Antibody Fv variants against a ribbon-helix-helix protein

The target is a ribbon-helix-helix domain-containing protein from Alphaproteobacteria.

Target sequence: MVRARLNACCVSRGPSARRSISTSIMPRMTRRPVKRSLTLRGHRTSVSLEDEFWTAFRDMAADRNMPINALAAEIDAERGADLGLASAIRLAILRHYRD

Starting Fv, numbered sequentially along each chain: VH: QVQLVQSGAEVKKPGSSVKVSCKASGYTSDFAVVSWVRQAPGQGLEYLGIILLSISLTNYNEKFKGRVTITADKSTSTAYMELSSLRSEDTAVYYCARRIPPKPGENTRKSVWGQGTMVTVSS VL: DVVMTQSPLSLPVTLGQPASISCRSSQSLVHRNGNTMLYWFQQRPGQSPRRLIYKVSNRDSGVPDRFSGSGSGTDFTLKISRVEAEDVGVYYCMQSVELPDTFGQGTKLEIK

Computed backbone of the complex, before any changes:
Amino acid sequence: MVRARLNACCVSRGPSARRSISTSIMPRMTRRPVKRSLTLRGHRTSVSLEDEFWTAFRDMAADRNMPINALAAEIDAERGADLGLASAIRLAILRHYRD
Amino acid sequence: QVQLVQSGAEVKKPGSSVKVSCKASGYTSDFAVVSWVRQAPGQGLEYLGIILLSISLTNYNEKFKGRVTITADKSTSTAYMELSSLRSEDTAVYYCARRIPPKPGENTRKSVWGQGTMVTVSS
Amino acid sequence: DVVMTQSPLSLPVTLGQPASISCRSSQSLVHRNGNTMLYWFQQRPGQSPRRLIYKVSNRDSGVPDRFSGSGSGTDFTLKISRVEAEDVGVYYCMQSVELPDTFGQGTKLEIK
């Protein structure tokens, strides 16, 4: 959903690859998915989430006074068979701020 | 006091696109969520999609996937809804609605709706 | 998608008499957090929708106490204890347990 929106707005496929600004300070100028490690009920796994979505997920966990691994495990337990964990986390963020 | 002001009415031809704006006046919030809902003449309410403005995280009703695009400009607290490949069945009033974070002592988010934007699709 | 079914769709009522509107969902609206995500909206003629009731039974600020909501699981009711002229309009139930949000068909309340 989010990636289709970015593609429909003429942004390159997915958030743009990280690139340096020509100045001596080279902040991240593009958004792209970043691999994030999680531990779910003793099993390591990973999700690819853009920095902004990862930050929103951590904020959600803080709002609920939960560790991020516990929140991820809760979301993983609720998701449907064909919904990937990263997509489920994106929906959880939307539901959290809608409600 | 937060108010939502939408862009004006539009008359469009089939096959074209329309883009409706929804600007919040008053206080703004980084965690604002905007929903888009439409109502055809004499009909009920139909959800189009939702955006979390601060990070442009969206979700769309599958009925409209591929034709609807919701975007945001958080610096102006404005959400946009674009509907492409318009048909006569798309004639409706389009509403934006926003949930406003509660003040201390309040138990729920406030619900605020824009005034609606009439979109008429005719030859 | 969660289907929301209202009855009646048309509700003529005499001023001062009670009115009752039913809403049924195709699945439970109970969220994992224990809240039941059922909402009622009022749309007066020519106006935008206005939320009346959130989470089954809680009146929004400024909503008169003649409006009340009840129900659980999949069956919900909006009641108006004594209908006033200003209550004319269309009433919608809405679920927010799953995206997309979905609405009932609407109940048109009229004074007869």
């Amino acid at each position: 959903m989010v990636r289709a929106r970015l593609n429909a707005c003429c942004v390159s496929r997915g958030p743009s690859a990280r690139r340096s600004i020509s100045t001596s300070i080279m902040p991240r100028m593009t958004r792209r998915p970043v691999k994030r490690s999680l531990t779910l009920r003793g099993h390591r796994t990973s999700v690819s989430l853009e920095d902004e979505f990862w930050t929103a997920f951590r904020d959600m966990a803080a709002d609920r006074n939960m560790p991020i691994n516990a929140l991820a495990a809760e979301i993983d337990a609720e998701r449907g068979a064909d919904l990937g964990l990263a997509s489920a986390i994106r929906l959880a963020i939307l539901r959290h701020y809608r409600d | 006091q937060v108010q939502l002001v939408q862009s004006g009415a539009e008359v469009k031809k089939p096959g074209s696109s329309v883009k409706v704006s929804c600007k919040a006046s008053g206080y703004t919030s980084d965690f604002a969520v905007v929903s888009w809902v439409r109502q055809a003449p004499g009909q009920g309410l139909e959800y189009l999609g939702i955006i979390l403005l601060s990070i442009s995280l969206t979700n769309y009703n599958e009925k409209f996937k591929g034709r609807v695009t919701i975007t945001a400009d958080k610096s102006t607290s404005t959400a946009y809804m674009e509907l492409s490949s318009l048909r006569s069945e798309d004639t409706a009033v389009y509403y934006c609605a926003r949930r406003i974070p509660p003040k201390p002592g309040e138990n729920t988010r406030k619900s605020v709706w824009g005034q609606g934007t009439m979109v008429t699709v005719s030859s | 998608d969660v289907v929301m079914t209202q009855s009646p769709l048309s509700l003529p009522v005499t001023l001062g008499q009670p009115a009752s509107i039913s809403c049924r969902s195709s699945q439970s609206l109970v969220h994992r957090n224990g809240n039941t995500m059922l909402y009622w909206f009022q749309q007066r003629p020519g106006q935008s929708p206005r939320r009346l009731i959130y989470k089954v039974s809680n009146r929004d600020s400024g909503v008169p106490d003649r409006f009340s909501g009840s129900g659980s699981g999949t069956d919900f009711t909006l009641k108006i204890s004594r209908v006033e002229a200003e209550d004319v309009g269309v009433y919608y139930c809405m679920q927010s347990v799953e995206l997309p949000d979905t609405f009932g068909q609407g109940t048109k309340l009229e004074i007869k």

All structures and binding effects described here are computed, and none has been measured.

The starting Fv is the template for the first mutant, VH I50L. The isoleucine, in CDR-H2, rests against target L94 and R98. The predicted effect is strongly negative, and no reliable complex emerges. Leucine matches isoleucine in size and hydrophobicity, so the site probably depends on the shape of the β-branched side chain.

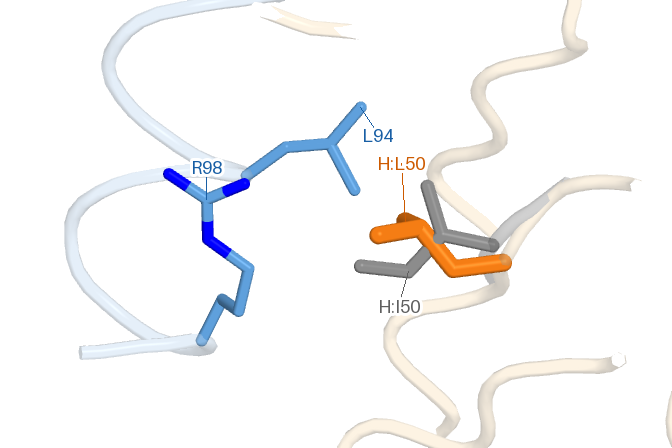
VH I50L overlaid on the template's pose, with the old side chain gray, the new one orange, and target L94 and R98 blue. Here and below, any dashes link polar atoms that lie close in one sampled model; the discussion ignores those that don't recur across predictions.

VH I50S puts a small polar residue at the same contact with target L94 and R98. It is predicted to impair binding severely, leaving the Fv without a dependable placement. Serine presumably cannot supply the nonpolar surface that isoleucine fits against L94.

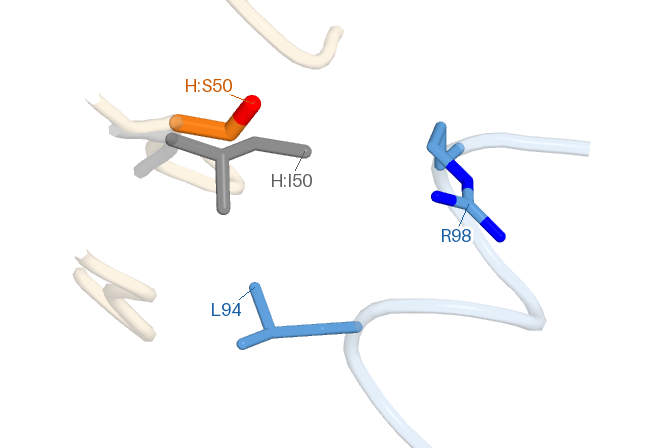
VH I50S on the template's pose, beside target L94 and R98.

The next mutant combines VH F31W, L57Y and N59Y. In CDR-H1, F31 grazes target Y97. In CDR-H2, L57 sits among target F53, R90, I93 and L94, while N59 meets target L91. The combination is computed to be highly unfavorable and gives no trustworthy pose. The larger rings may crowd the target's helices, but no single replacement can be blamed.

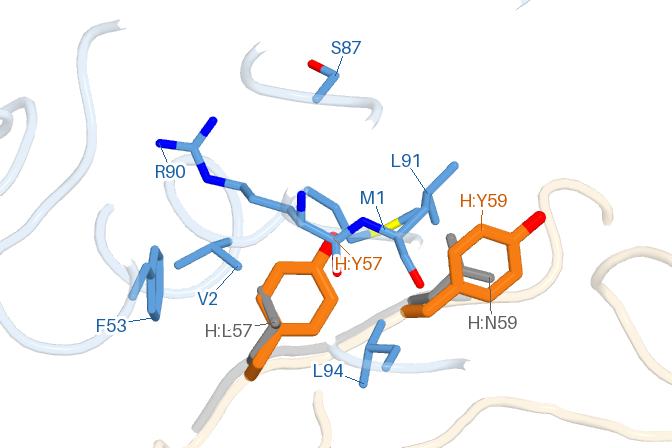
VH L57Y and N59Y on the template's pose, near target F53, R90, L91 and L94.

VL D101E lengthens the CDR-L3 acid that forms a salt bridge with target R98. The predicted effect is negative. Glutamate keeps the bridge and also lies against R98, but the Fv moves, and VH I55 gains a backbone hydrogen bond to target R31. These contacts do not explain the setback, though the shorter aspartate may hold the partners at a better spacing.

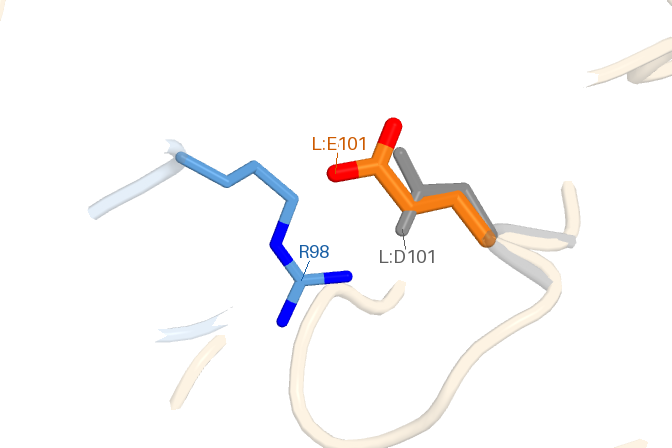
VL D101E and target R98, with the template overlaid on the new pose.

VH I55T, L57D and N59D together make CDR-H2 more polar. I55 contacts target E52 and F53, L57 covers the patch around target F53 and L94, and N59 touches target L91. This mutant is predicted to impair binding greatly, and its placement is uncertain. Burying acids against nonpolar residues is a plausible cause, although the individual effects cannot be separated.

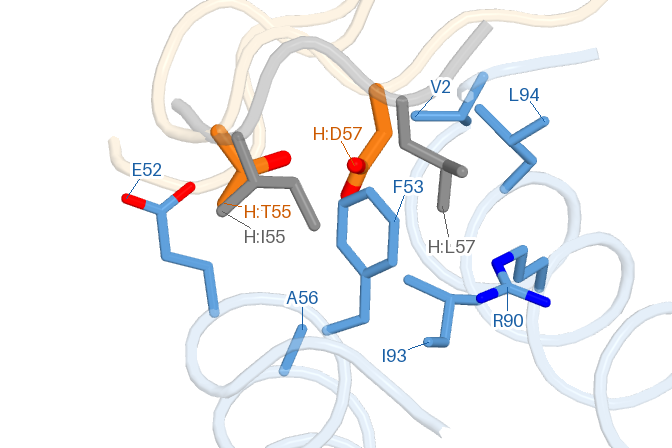
VH L57D and I55T on the template's pose, near target E52, F53, R90, I93 and L94.

In CDR-H3, VH R99T replaces an arginine that hydrogen-bonds to the backbone of target R98. The change is computed to be favorable, and this mutant becomes the template. Threonine only brushes target Y97 and R98. As the pose adjusts, VL R32 loses its salt bridge to target E78, VL S96 its backbone hydrogen bond to target R98, and VL L99 its contact with target L94. Such losses do not account for the gain; one possibility is relief from having a bulky cation close to target R98.

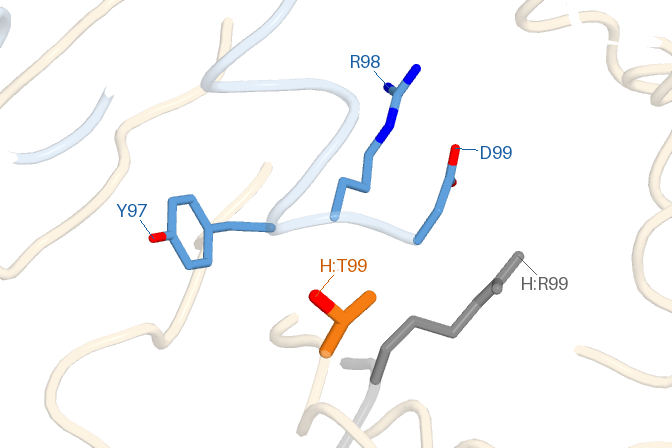
VH R99T beside target Y97, R98 and D99.

VH N59M exchanges the amide resting on target L91 for a longer, nonpolar side chain. It is predicted to impair binding. Methionine reaches both L91 and L94 on the target, and the Fv shifts. The added hydrophobic contact may come at the cost of a poorer overall fit.

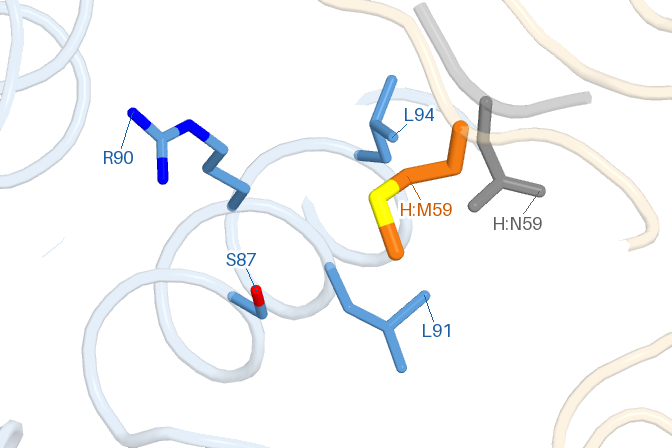
VH N59M with target S87, R90, L91 and L94.

VL H31N alters a CDR-L1 histidine that hydrogen-bonds to target R95. Here the predicted effect is positive, and the replacement joins the template. Asparagine makes no consistent target contact. In the shifted pose, however, VL R32 regains its salt bridge to target E78, and VL S96 trades its side-chain hydrogen bond to target R98 for a backbone one. The benefit seems indirect, perhaps arising from how the neighboring residues settle.

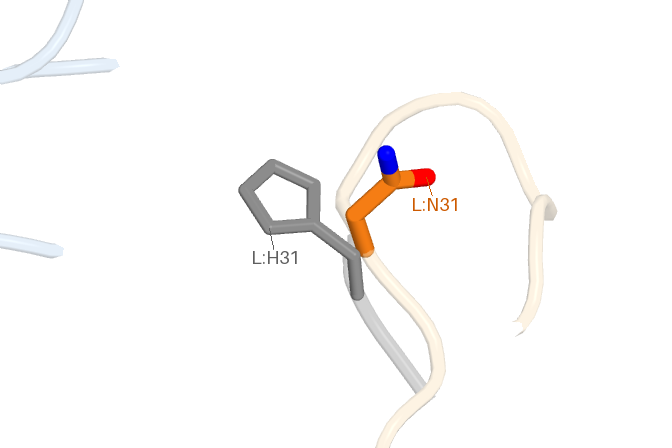
VL H31N with the template overlaid on the new pose and no target residue near enough to draw.

VL Y39L changes a CDR-L1 tyrosine that has no persistent contact with the target. Predicted binding is essentially unchanged, so the template keeps tyrosine. Leucine does not engage the target either, which probably explains the indifference.

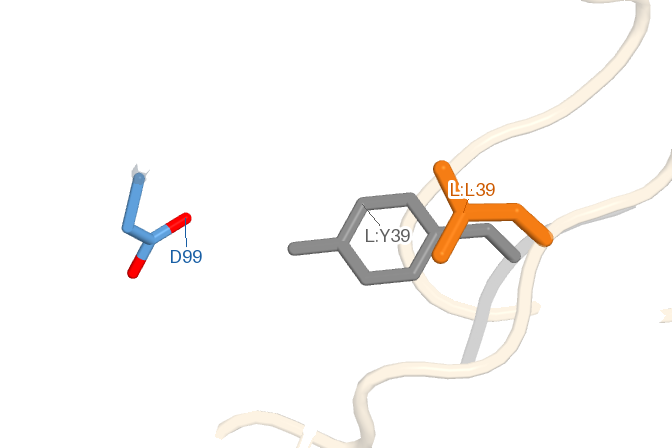
VL Y39L and target D99.

Another mutant joins VH F31N with VL N31R and N33Q. In the template, VH F31 lies against target Y97, VL N31 has no stable partner, and VL N33 skims target R64. The set is predicted to improve binding, and all three replacements are carried forward. VH N31 still contacts target Y97. VL R31 forms a salt bridge with target E78 and lies against target R95 despite their like charges, while VL Q33 touches and hydrogen-bonds to target E74.

The pose also moves. VL R32 gives up salt bridges to target E74 and E78, gaining contact with target A77 and a backbone hydrogen bond to E78. VH R109 makes a backbone-to-backbone hydrogen bond with target D99, which VL M37 no longer touches. A better match between CDR-L1 and the target's acidic patch could underlie the gain, but no replacement is tested alone.

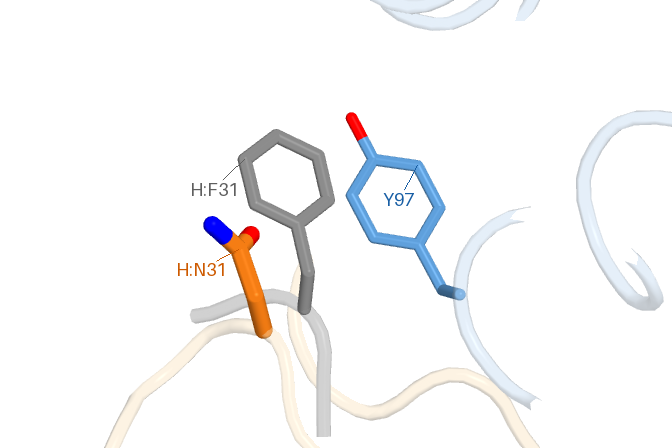
VH F31N and target Y97, with the template overlaid on the new pose.

VH L52F enlarges a CDR-H2 residue that leans on target Y97. The computed effect is neutral, and leucine stays. Phenylalanine keeps that contact and reaches target I93. Elsewhere, hydrogen bonds form from VH T99 to the backbone of target Y97 and from the VL S96 backbone to target R98, and VL M37 returns to target D99. Against this, VH I55 loses its backbone bond to target R31 and VL R32 leaves target A77, so gains and losses may cancel.

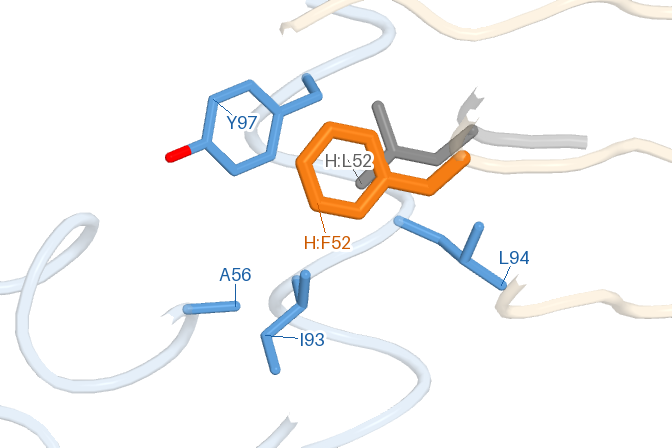
VH L52F among target A56, I93, L94 and Y97.

VH T58V swaps a hydroxyl for a methyl on a CDR-H2 residue in marginal contact with target L94. The prediction hardly moves, and the template is retained. Valine is just as peripheral, suggesting that this side chain contributes little to the interface.

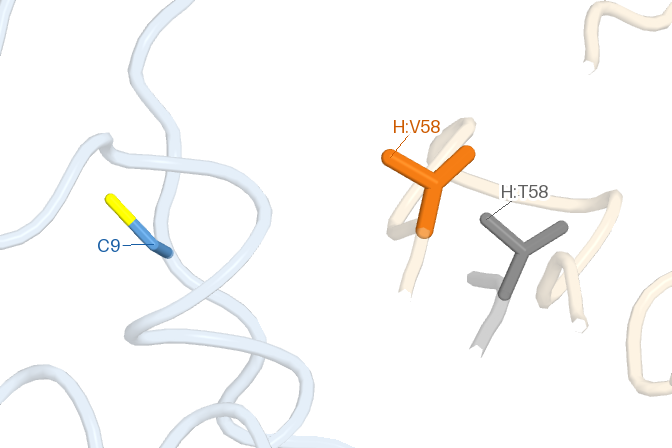
VH T58V and target C9.

VH T108N concerns a CDR-H3 threonine that lightly touches target D99. It is computed to make no appreciable difference and is not adopted. Asparagine finds no lasting partner. VH R109 loses its backbone bond with target D99 and VL Q33 its packing against target E74, while VL M37 gains contact with D99. These edge contacts appear able to rearrange at little cost.

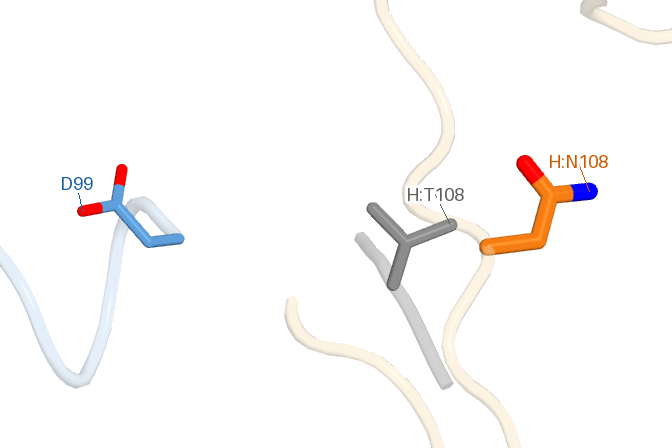
VH T108N beside target D99.

VH I55V trims the residue that rests on target E52 and F53 and hydrogen-bonds through its backbone to target R31. Binding is predicted to stay about level, and isoleucine remains. Valine preserves the packing without the hydrogen bond, which suggests that the bond is dispensable.

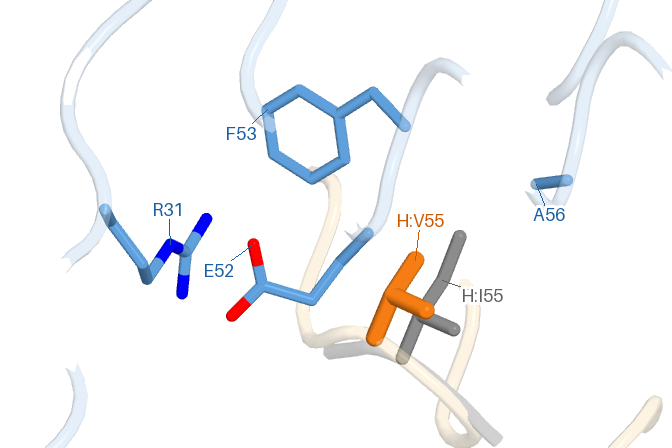
VH I55V with target R31, E52, F53 and A56.

VH I50D, I55E and L57W come as a group. I50 contacts target L94, I55 meets target R31, E52 and F53, and L57 nestles among target F53, R90, I93 and L94. The predicted effect is sharply negative, with no credible bound arrangement. Charge against nonpolar surface, repulsion from target E52 and the bulk of tryptophan could each contribute.

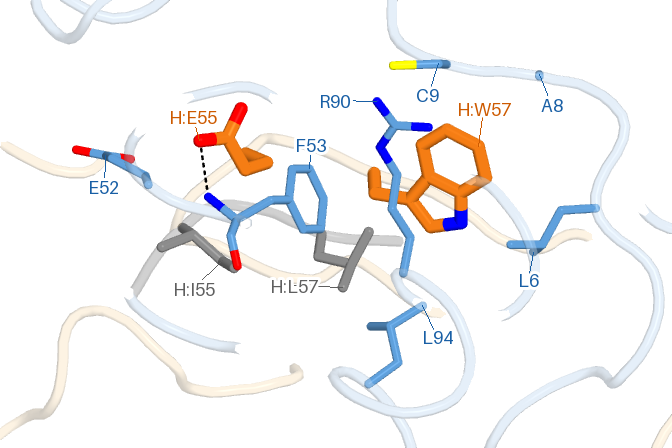
VH L57W and I55E near target E52, F53, R90 and L94.

VL Q33H replaces the glutamine that lies against target E74 and hydrogen-bonds to it. The change is computed to be neutral, leaving the template as it is. Histidine makes only glancing contact with E74. The Fv shifts, VL R32 loses its contact with target A77 and its backbone bond to target E78, and VL S96 gains a backbone bond to target R98. The glutamine's hydrogen bond therefore seems inessential.

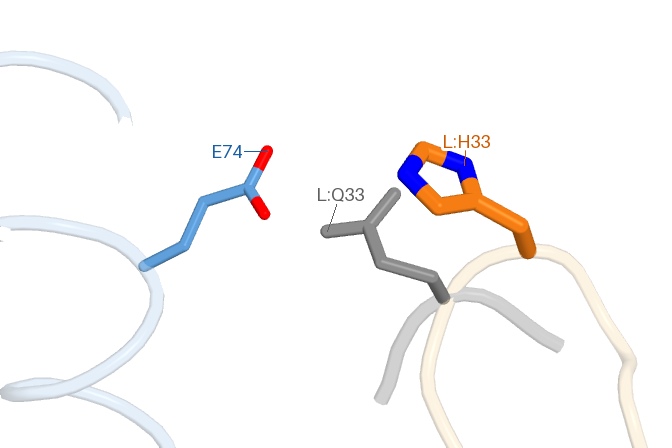
VL Q33H beside target E74.

The best design overall carries VH F31N and R99T with VL H31R (by way of asparagine) and N33Q. It is predicted to bind far better than the starting Fv, and its interface is modelled with confidence.

Final sequence: VH: QVQLVQSGAEVKKPGSSVKVSCKASGYTSDNAVVSWVRQAPGQGLEYLGIILLSISLTNYNEKFKGRVTITADKSTSTAYMELSSLRSEDTAVYYCARTIPPKPGENTRKSVWGQGTMVTVSS VL: DVVMTQSPLSLPVTLGQPASISCRSSQSLVRRQGNTMLYWFQQRPGQSPRRLIYKVSNRDSGVPDRFSGSGSGTDFTLKISRVEAEDVGVYYCMQSVELPDTFGQGTKLEIK

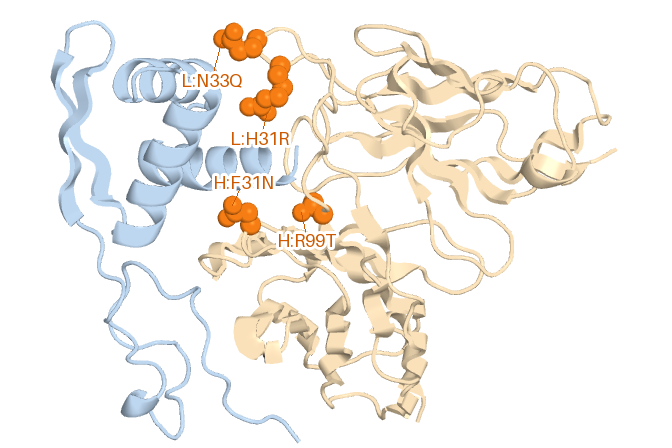
The whole final complex, with the target pale blue, the Fv pale orange, and side chains that differ from the start as orange spheres.

The predictions favor a closely fitted aliphatic CDR-H2 surface over target F53, I93, L94 and Y97. At VH 50 they prefer isoleucine, and even leucine is a poor substitute. VH 55 accepts isoleucine or valine, and VH 52 leucine or phenylalanine. Asparagine suits VH 59, next to target L91, better than methionine does. Leucine is the safest choice at VH 57, although its alternatives appear only in combinations. Groups of replacements that bring acids or large rings into this loop are the clearest thing to avoid.

Around target R98, the predictions favor a salt bridge from aspartate rather than glutamate at VL 101, and threonine rather than arginine at VH 99. VH V33 and R109, neither of them varied, also cover target Y97 and R98. Facing target E74 and E78, the preferred CDR-L1 is basic and polar, with VL R31, R32 and Q33, though its individual bonds look exchangeable. Added contact alone is a poor guide against this target, since a longer side chain can touch more of it while predicted binding stays level or declines.